A tryptophan on one of the target's helices lay at the heart of the binding site, with nonpolar side chains to one side and a run of polar and charged ones to the other. The target was a coenzyme Q-binding protein COQ10 START domain-containing protein from the Patescibacteria group, possibly a single domain of it.

Target sequence: MKDITLRAKWLIKAPLTEVFNIMTDFEKWPLYFPKVAESIQVIKREGNNLEMEAIVKSFSQKFPVKMKFQILPGKGYISDNESPKFGTSGHEELLLSEDPLGTIIDYTYQVAIHKCWLRIVARPLIGWFSMKYWQKAVIDELRKRLEK

Starting minibinder, 88 residues: MSEEEEEEREERIERVVEELKKEVKEEAERLKKYIERLIEKYKKKDLENEDNRELLFFLEMVYEEFFENGLADDLIKSQVENRRLSLQ

Folding the sequences together gives this model.
């Protein structure tokens, strides 16, 4: 059961293949998106399905996260993750489509909250924070690399 | 497009962006006050209860990072800039 659904779209003024290549080059995400992850390691790969372990950064702390990704060739990715420290699990869908001016990223993020005490603050906090942080950590950096 | 029409377009964009900035700042201020109330409430609770202790720690960590260390302001700036780019 998903407690919160967030969705956003962005136009990136770059070819779809360039956006796709960066967004699916997961082991280089600490280089591309240093505010998202300190390290990422692929543990298992079966075709387009990957299991990965990451050390992510949040609130000046580092957390281990287990993630499962499914690459959708030429279209984007789907992912599922679990964060034991916060008692949450997440589902991401990042879908790319062509636009006359570049590439549209259609991003969906769904969160399930498993800790009762977290629910007291989680909706306003996750609702206000999560998408803004992702945009700054990923979209802004992507624009810097691909839009000039 | 005439120079006058381009200037009017830029003025409309700046109005939209400024309204967004104001709205998002008000949302952040409401969130800040909500978190402040929760911190005060949970400081009065029995802190030998693990759930109370965990929530208070989380609230104080969020408050420090968002409002004392400037993360909320940084996120607002990013959102405003992304809106500006989308209107150009």
């Amino acid at each position: 059961m998903k407690d919160i659904t967030l969705r956003a779209k962005w136009l990136i003024k770059a070819p779809l293949t360039e956006v796709f290549n960066i967004m699916t080059d997961f082991e280089k995400w600490p280089l591309y998106f240093p505010k998202v992850a300190e390290s990422i390691q692929v543990i298992k790969r079966e075709g387009n399905n990957l299991e990965m372990e990451a050390i992510v950064k949040s609130f000046s702390q580092k957390f281990p996260v287990k993630m499962k990704f499914q690459i959708l060739p030429g279209k984007g990715y789907i992912s599922d993750n679990e964060s034991p420290k916060f008692g949450t699990s997440g589902h991401e869908e990042l879908l790319l489509s062509e636009d006359p001016l570049g590439t549209i990223i259609d991003y969906t993020y769904q969160v399930a909250i498993h800790k009762c005490w977290l629910r007291i603050v989680a909706r306003p906090l996750i609702g206000w924070f999560s998408m803004k942080y992702w945009q700054k950590a990923v979209i802004d950096e992507l624009r810097k690399r691909l839009e000039k | 497009m005439s120079e006058e029409e381009e200037e009017e377009r830029e003025e409309r964009i700046e109005r939209v962006v400024e309204e967004l900035k104001k709205e998002v700042k008000e949302e952040a201020e409401r969130l800040k006050k909500y978190i402040e109330r929760l911190i005060e409430k949970y400081k009065k609770k029995d802190l030998e209860n693990e759930d109370n202790r965990e929530l208070l720690f989380f609230l104080e960590m969020v408050y420090e990072e968002f409002f004392e260390n400037g993360l909320a302001d940084d996120l607002i700036k990013s959102q405003v800039e992304n809106r500006r780019l989308s209107l150009q």

All structures were predicted, and every verdict on binding was computed from them rather than measured.

That tryptophan, the target's W128, met binder residues V24, A28 and L31 from helix 1, and A72 and I76 from helix 3. Binder helix 2 stretched from the target's W117 to its F59 loop, while helix 3 continued toward the target's D140 and R143. Each candidate carried one mutation of the running best, initially the starting design, and was compared with it.

## Candidate 1: F58→S

With F58→S in binder helix 2, computed binding went down sharply. The phenylalanine had nestled among the target's F86, W117, L118, V121 and L125, and the serine variant had no reliable docked structure. A small hydroxyl side chain probably left this hydrophobic patch unfilled. F58 was retained.

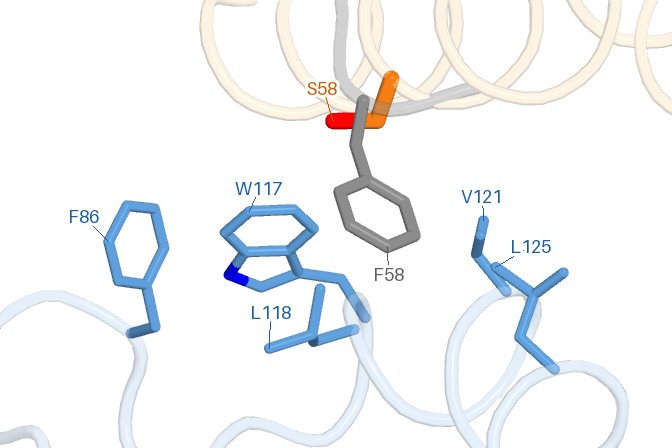
Binder mutation F58→S, with the old side chain gray, the new one orange, and target residues F86, W117, L118, V121 and L125 blue. Throughout, dashed lines are the polar contacts of just the one model drawn; the text goes by what most predictions agree on, which may be fewer bonds.

## Candidate 2: Y34→V

Y34→V, in binder helix 1, greatly decreased predicted affinity and was dropped. Tyrosine had rested against the target's V121 and P124 while hydrogen bonding to the backbone of I120. The variant could not be placed with confidence. Valine is nonpolar, but it lacks a hydroxyl and presumably fell short of the surface the ring had covered.

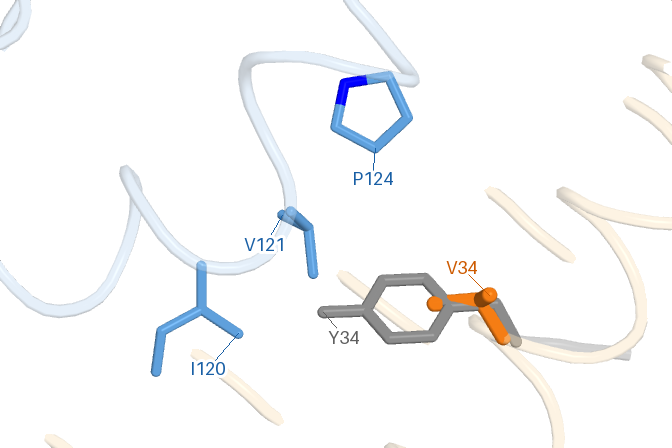
Binder mutation Y34→V beside target residues I120, V121 and P124.

## Candidate 3: L55→E

Computed binding fell steeply after L55→E in binder helix 2, so leucine stayed. It had leaned on the target's W117, and no dependable complex emerged with glutamate. Burying a carboxylate costs it the surrounding water, a price that the tryptophan ring was unlikely to repay.

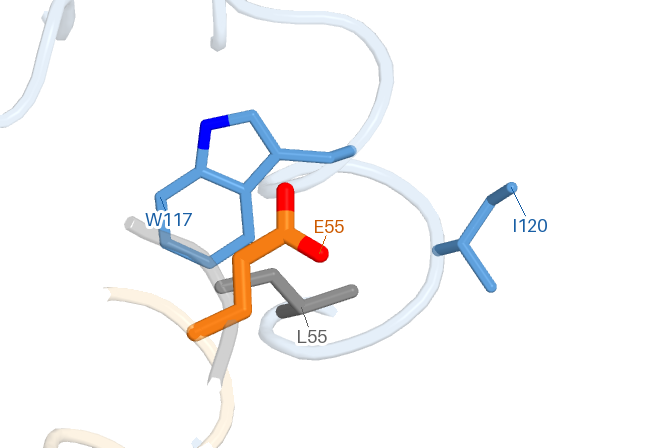
Binder mutation L55→E near target residues W117 and I120.

## Candidate 4: L75→W

In binder helix 3, L75→W caused a large decrease in predicted affinity and was discarded. Leucine had fitted among the target's F129, K132, Y133 and K136, where aromatic rings and the hydrocarbon stems of lysines offered a nonpolar seat. The variant's placement was uncertain, but a rigid indole may have been too bulky for that space.

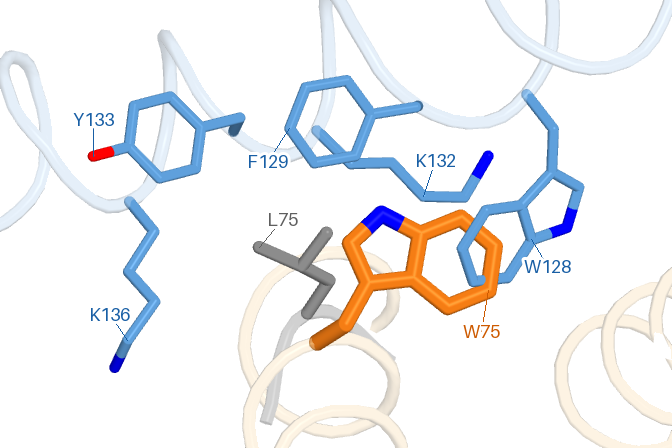
Binder mutation L75→W, laid onto the earlier design's pose, with target residues W128, F129, K132, Y133 and K136.

## Candidate 5: V62→L

V62→L in binder helix 2 lowered computed binding. Leucine touched the target's F59 and L125 just as valine had, and the binder's M61 even gained contact with the target's Q61. These contacts did not explain the decline. The starting design remained the running best.

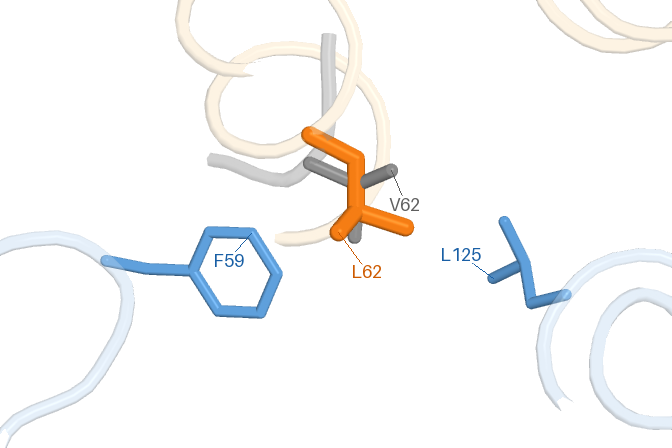
Binder mutation V62→L with target residues F59 and L125.

## Candidate 6: E65→Y

Predicted affinity decreased markedly with E65→Y in binder helix 2, and the mutation was set aside. Glutamate had lain against F59 in a target loop, whereas the tyrosine variant found no convincing position on the target. Although aromatic rings often pair well, this one may have been too large to sit beside the loop.

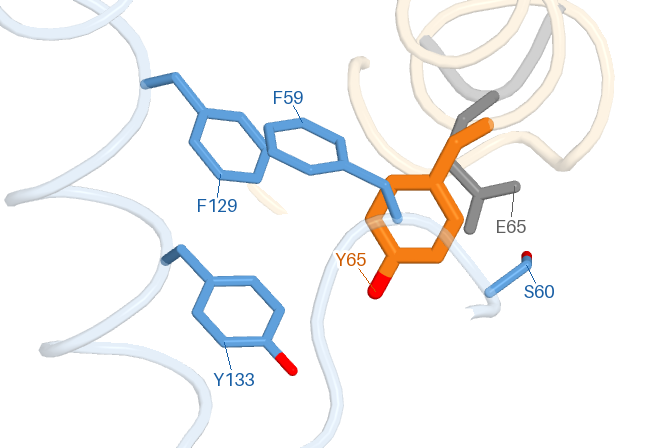
Binder mutation E65→Y with target residues F59, S60, F129 and Y133.

## Candidate 7: Y34→N

Y34→N in binder helix 1 sent computed binding far down. No trustworthy structure showed what replaced tyrosine's hydrogen bond to the target's I120 backbone or its contact with V121 and P124. Neither polar asparagine nor nonpolar valine had substituted for it, which suggested that the position needed the reach of the ring, perhaps together with its hydroxyl. Y34 was kept.

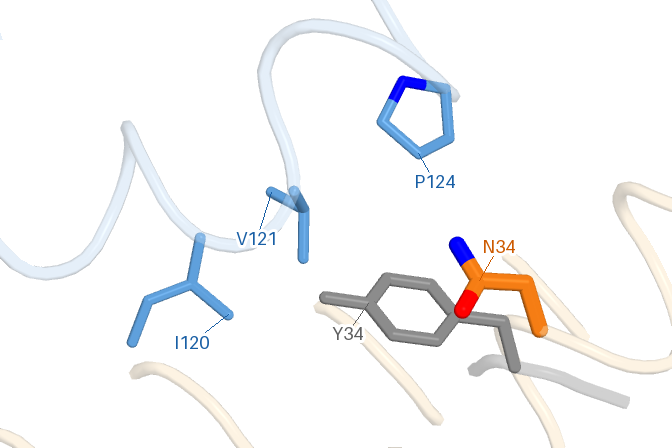
Binder mutation Y34→N beside target residues I120, V121 and P124.

## Candidate 8: N82→S

A large loss of predicted affinity followed N82→S in binder helix 3, leaving the running best unchanged. Asparagine had touched the target's Q135 and hydrogen bonded to its D140 and R143, as suits an amide that can both donate and accept. The variant's binding mode was unresolved, but serine was probably too short to span such partners.

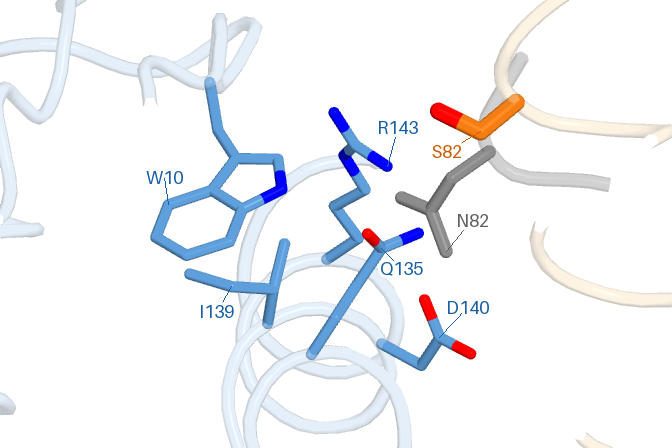
Binder mutation N82→S with target residues W10, Q135, I139, D140 and R143.

## Candidate 9: F66→R

When F66→R was made in binder helix 2, computed binding went down heavily. Phenylalanine had joined the target's F59, L125 and F129 in a hydrophobic cluster, and the arginine variant did not dock reliably. It likely brought a charge into surroundings that could not stabilize it. The mutation was not kept.

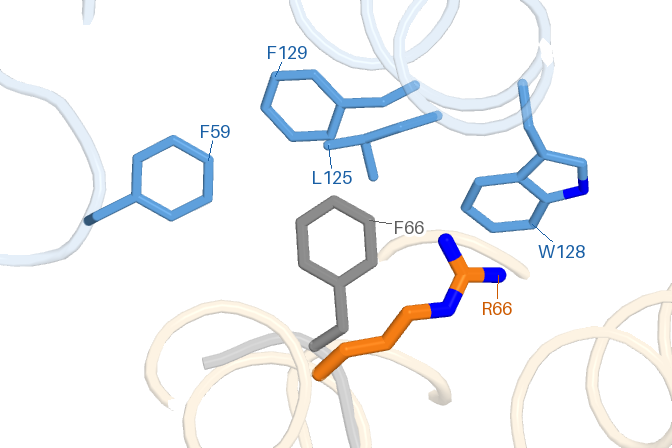
Binder mutation F66→R, laid onto the earlier design's pose, with target residues F59, L125, W128 and F129.

## Candidate 10: E65→D

With E65→D in binder helix 2, predicted affinity increased. Aspartate preserved glutamate's contact with the target's F59 and added hydrogen bonds to the backbone and side chain of the neighboring S60. The binder's F58 also came into contact with the target's F59.

The charge was unchanged, so the gain probably came from geometry: a side chain shorter by one methylene group held its carboxylate where the loop could donate to it. This candidate became the running best, and D65 was carried forward.

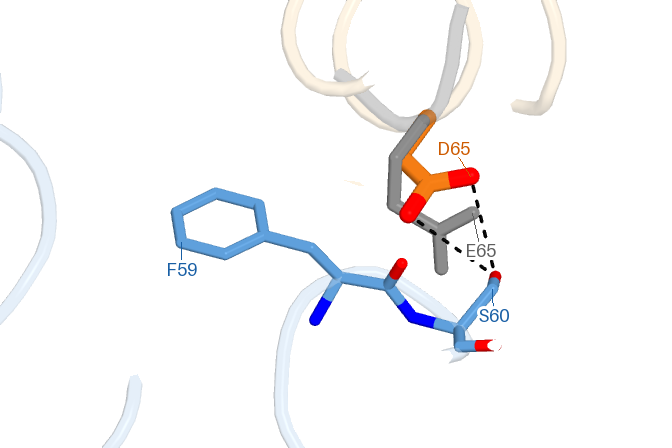
Binder mutation E65→D beside target residues F59 and S60.

## Candidate 11: F58→S

Repeated in the binder carrying D65, F58→S again drove computed binding far down. The ring had by now been touching the target's F59 as well as F86, W117, L118, V121 and L125, and without it the complex was poorly defined. The new loop hydrogen bonds apparently could not offset the loss, and F58 stayed.

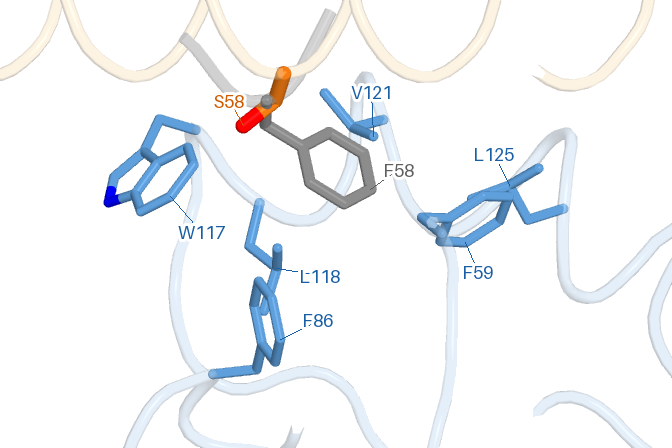
Binder mutation F58→S among target residues F59, F86, W117, L118, V121 and L125.

## Candidate 12: N82→D

N82→D in binder helix 3 decreased predicted affinity severely and was rejected. Asparagine had hydrogen bonded to the target's D140 and R143; the variant yielded no credible arrangement. Aspartate has nearly the same shape but replaces the amide donor with a negative charge, which could have suited the arginine while repelling D140.

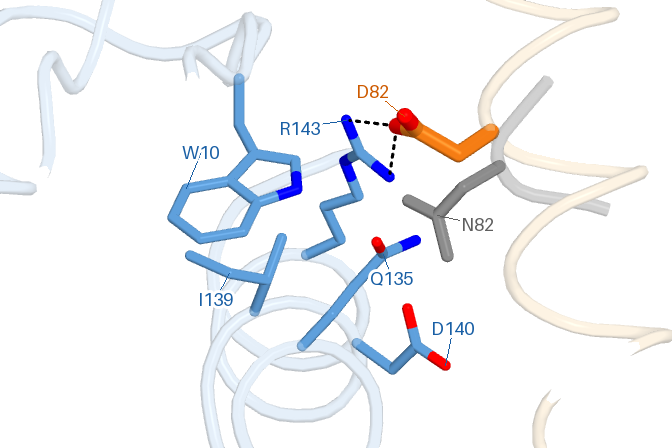
Binder mutation N82→D with target residues W10, Q135, I139, D140 and R143.

## Candidate 13: D65→I

Computed binding dropped a long way with D65→I in binder helix 2. Aspartate had touched the target's F59 and hydrogen bonded to its S60, and the isoleucine side chain can form no such bonds. Although this variant could not be positioned securely, the series at position 65 pointed to a preference for a short hydrogen bond acceptor. D65 remained.

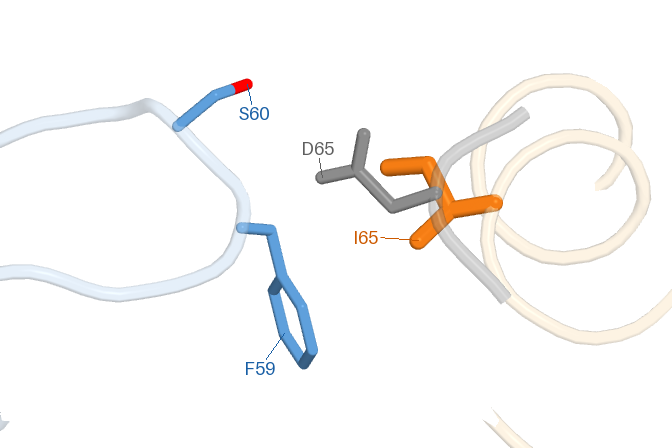
Binder mutation D65→I beside target residues F59 and S60.

## Candidate 14: F58→H

After F58→H in binder helix 2, predicted affinity was far lower, and phenylalanine was retained. The prediction left unclear how histidine would meet the patch around the target's F86, L118 and V121. Histidine is aromatic but smaller and more polar, so, like serine, it suggested that nonpolar bulk was what mattered here.

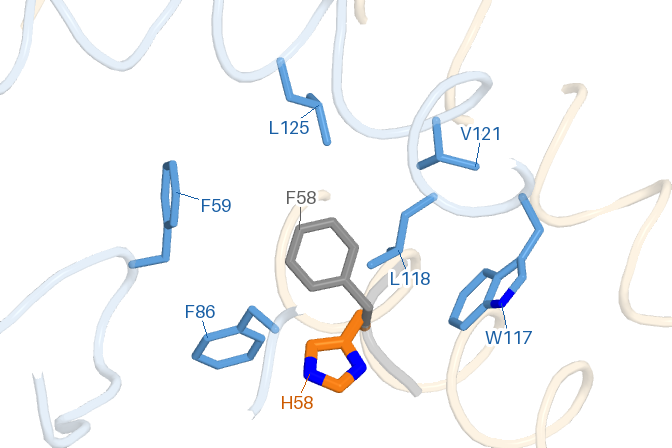
Binder mutation F58→H among target residues F59, F86, W117, L118, V121 and L125.

## Candidate 15: N82→S

N82→S, now in the binder carrying D65, once more lowered computed binding sharply and was dropped. No firm model of the complex resulted. Asparagine's links to the target's D140 and R143 seemed to remain important despite the added bonds at the loop.

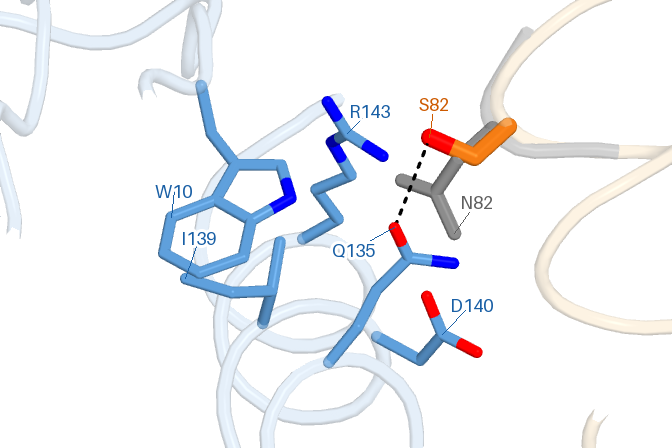
Binder mutation N82→S near target residues W10, Q135, I139, D140 and R143.

## Candidate 16: E27→F

In binder helix 1, E27→F brought a steep decrease in predicted affinity. Glutamate had only grazed the target's W128, and the variant's orientation was uncertain, so the contacts gave no clear explanation. Crowding at the edge of the interface was one possibility. E27 was kept.

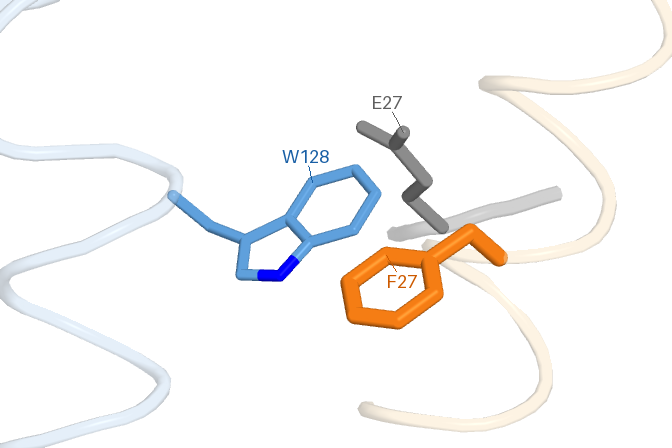
Binder mutation E27→F near target residue W128.

## Candidate 17: L85→Y

Computed binding went up with L85→Y in binder helix 3. Leucine had touched only the target's R143. Tyrosine kept that contact, reached the target's L11, K13 and E147, and hydrogen bonded to E147 and the L11 backbone. Its ring and hydroxyl appeared well matched to a rim that offered both hydrocarbon surface and polar partners.

Nearby, the binder's S78 and Q79 gained hydrogen bonds to the target's Q135, while the binder's N82 lost its bond to the target's D140, so the effect may have extended along the helix. This candidate, carrying D65 and Y85, became the running best.

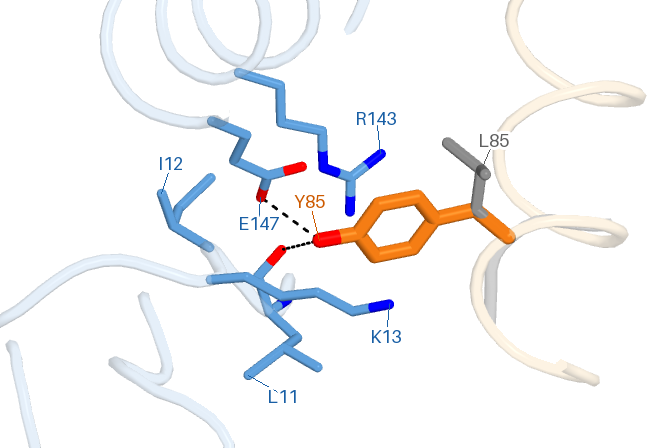
Binder mutation L85→Y with target residues L11, I12, K13, R143 and E147.

## Candidate 18: N82→D

Predicted affinity decreased when N82→D was made in the binder carrying D65 and Y85. Asparagine had hydrogen bonded to the target's Q135 and R143. Aspartate formed a salt bridge with R143 and still touched Q135, but no longer hydrogen bonded to it. The binder's Y85 switched its hydrogen bond from the target's L11 backbone to that of K13, and the binder's E54 lost its bond to the target's W117.

The salt bridge apparently did not compensate for these changes. The penalty was milder than in candidate 12, perhaps because Y85 helped hold the helix in place, but N82 was retained.

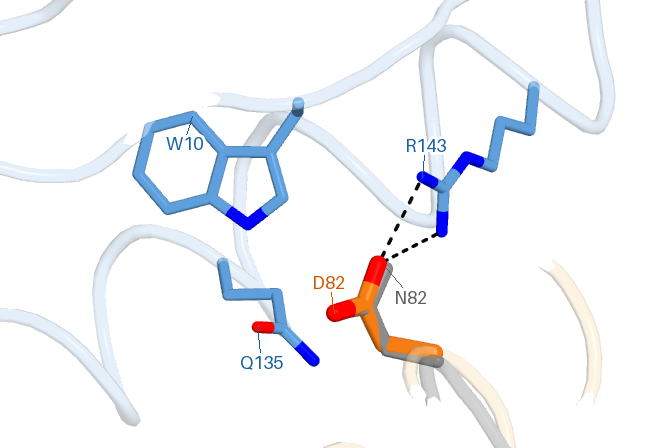
Binder mutation N82→D with target residues W10, Q135 and R143.

## The design and its site

The best design overall was candidate 17, which combined E65→D + L85→Y. Its predicted affinity was far above that of the start, and its interface was modelled with confidence.

Final sequence: MSEEEEEEREERIERVVEELKKEVKEEAERLKKYIERLIEKYKKKDLENEDNRELLFFLEMVYEDFFENGLADDLIKSQVENRRYSLQ

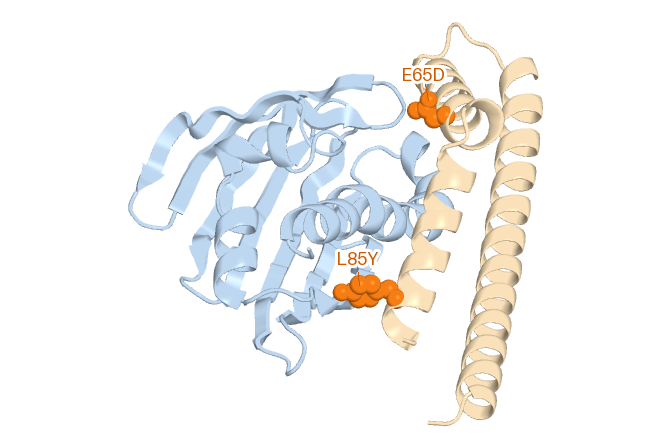
The whole final complex, with the target pale blue, the binder pale orange, and the changed binder side chains D65 and Y85 as orange spheres.

The predictions favored a closely fitted hydrophobic center. On the binder, this meant phenylalanines at 58 and 66 against the patch around the target's F59 and L125, leucine at 55 against the target's W117, and leucine at 75 beside the target's F129 and Y133. Valine was preferred to leucine at 62. Binder residues V24, A28, L31, A72 and I76 covered the target's W128, although their importance was never tested.

Around that center, the predictions favored hydrogen bonding side chains of particular lengths: tyrosine at binder position 34 for the target's I120 backbone, a short aspartate at 65 for its S60, a neutral amide at 82 for its Q135 and R143, and tyrosine at 85 for its L11 backbone and E147. They disfavored charges at binder positions 55 and 66, smaller polar residues at 58, shorter side chains at 34, serine or aspartate at 82, isoleucine at 65, and bulky rings at 27, 65 and 75.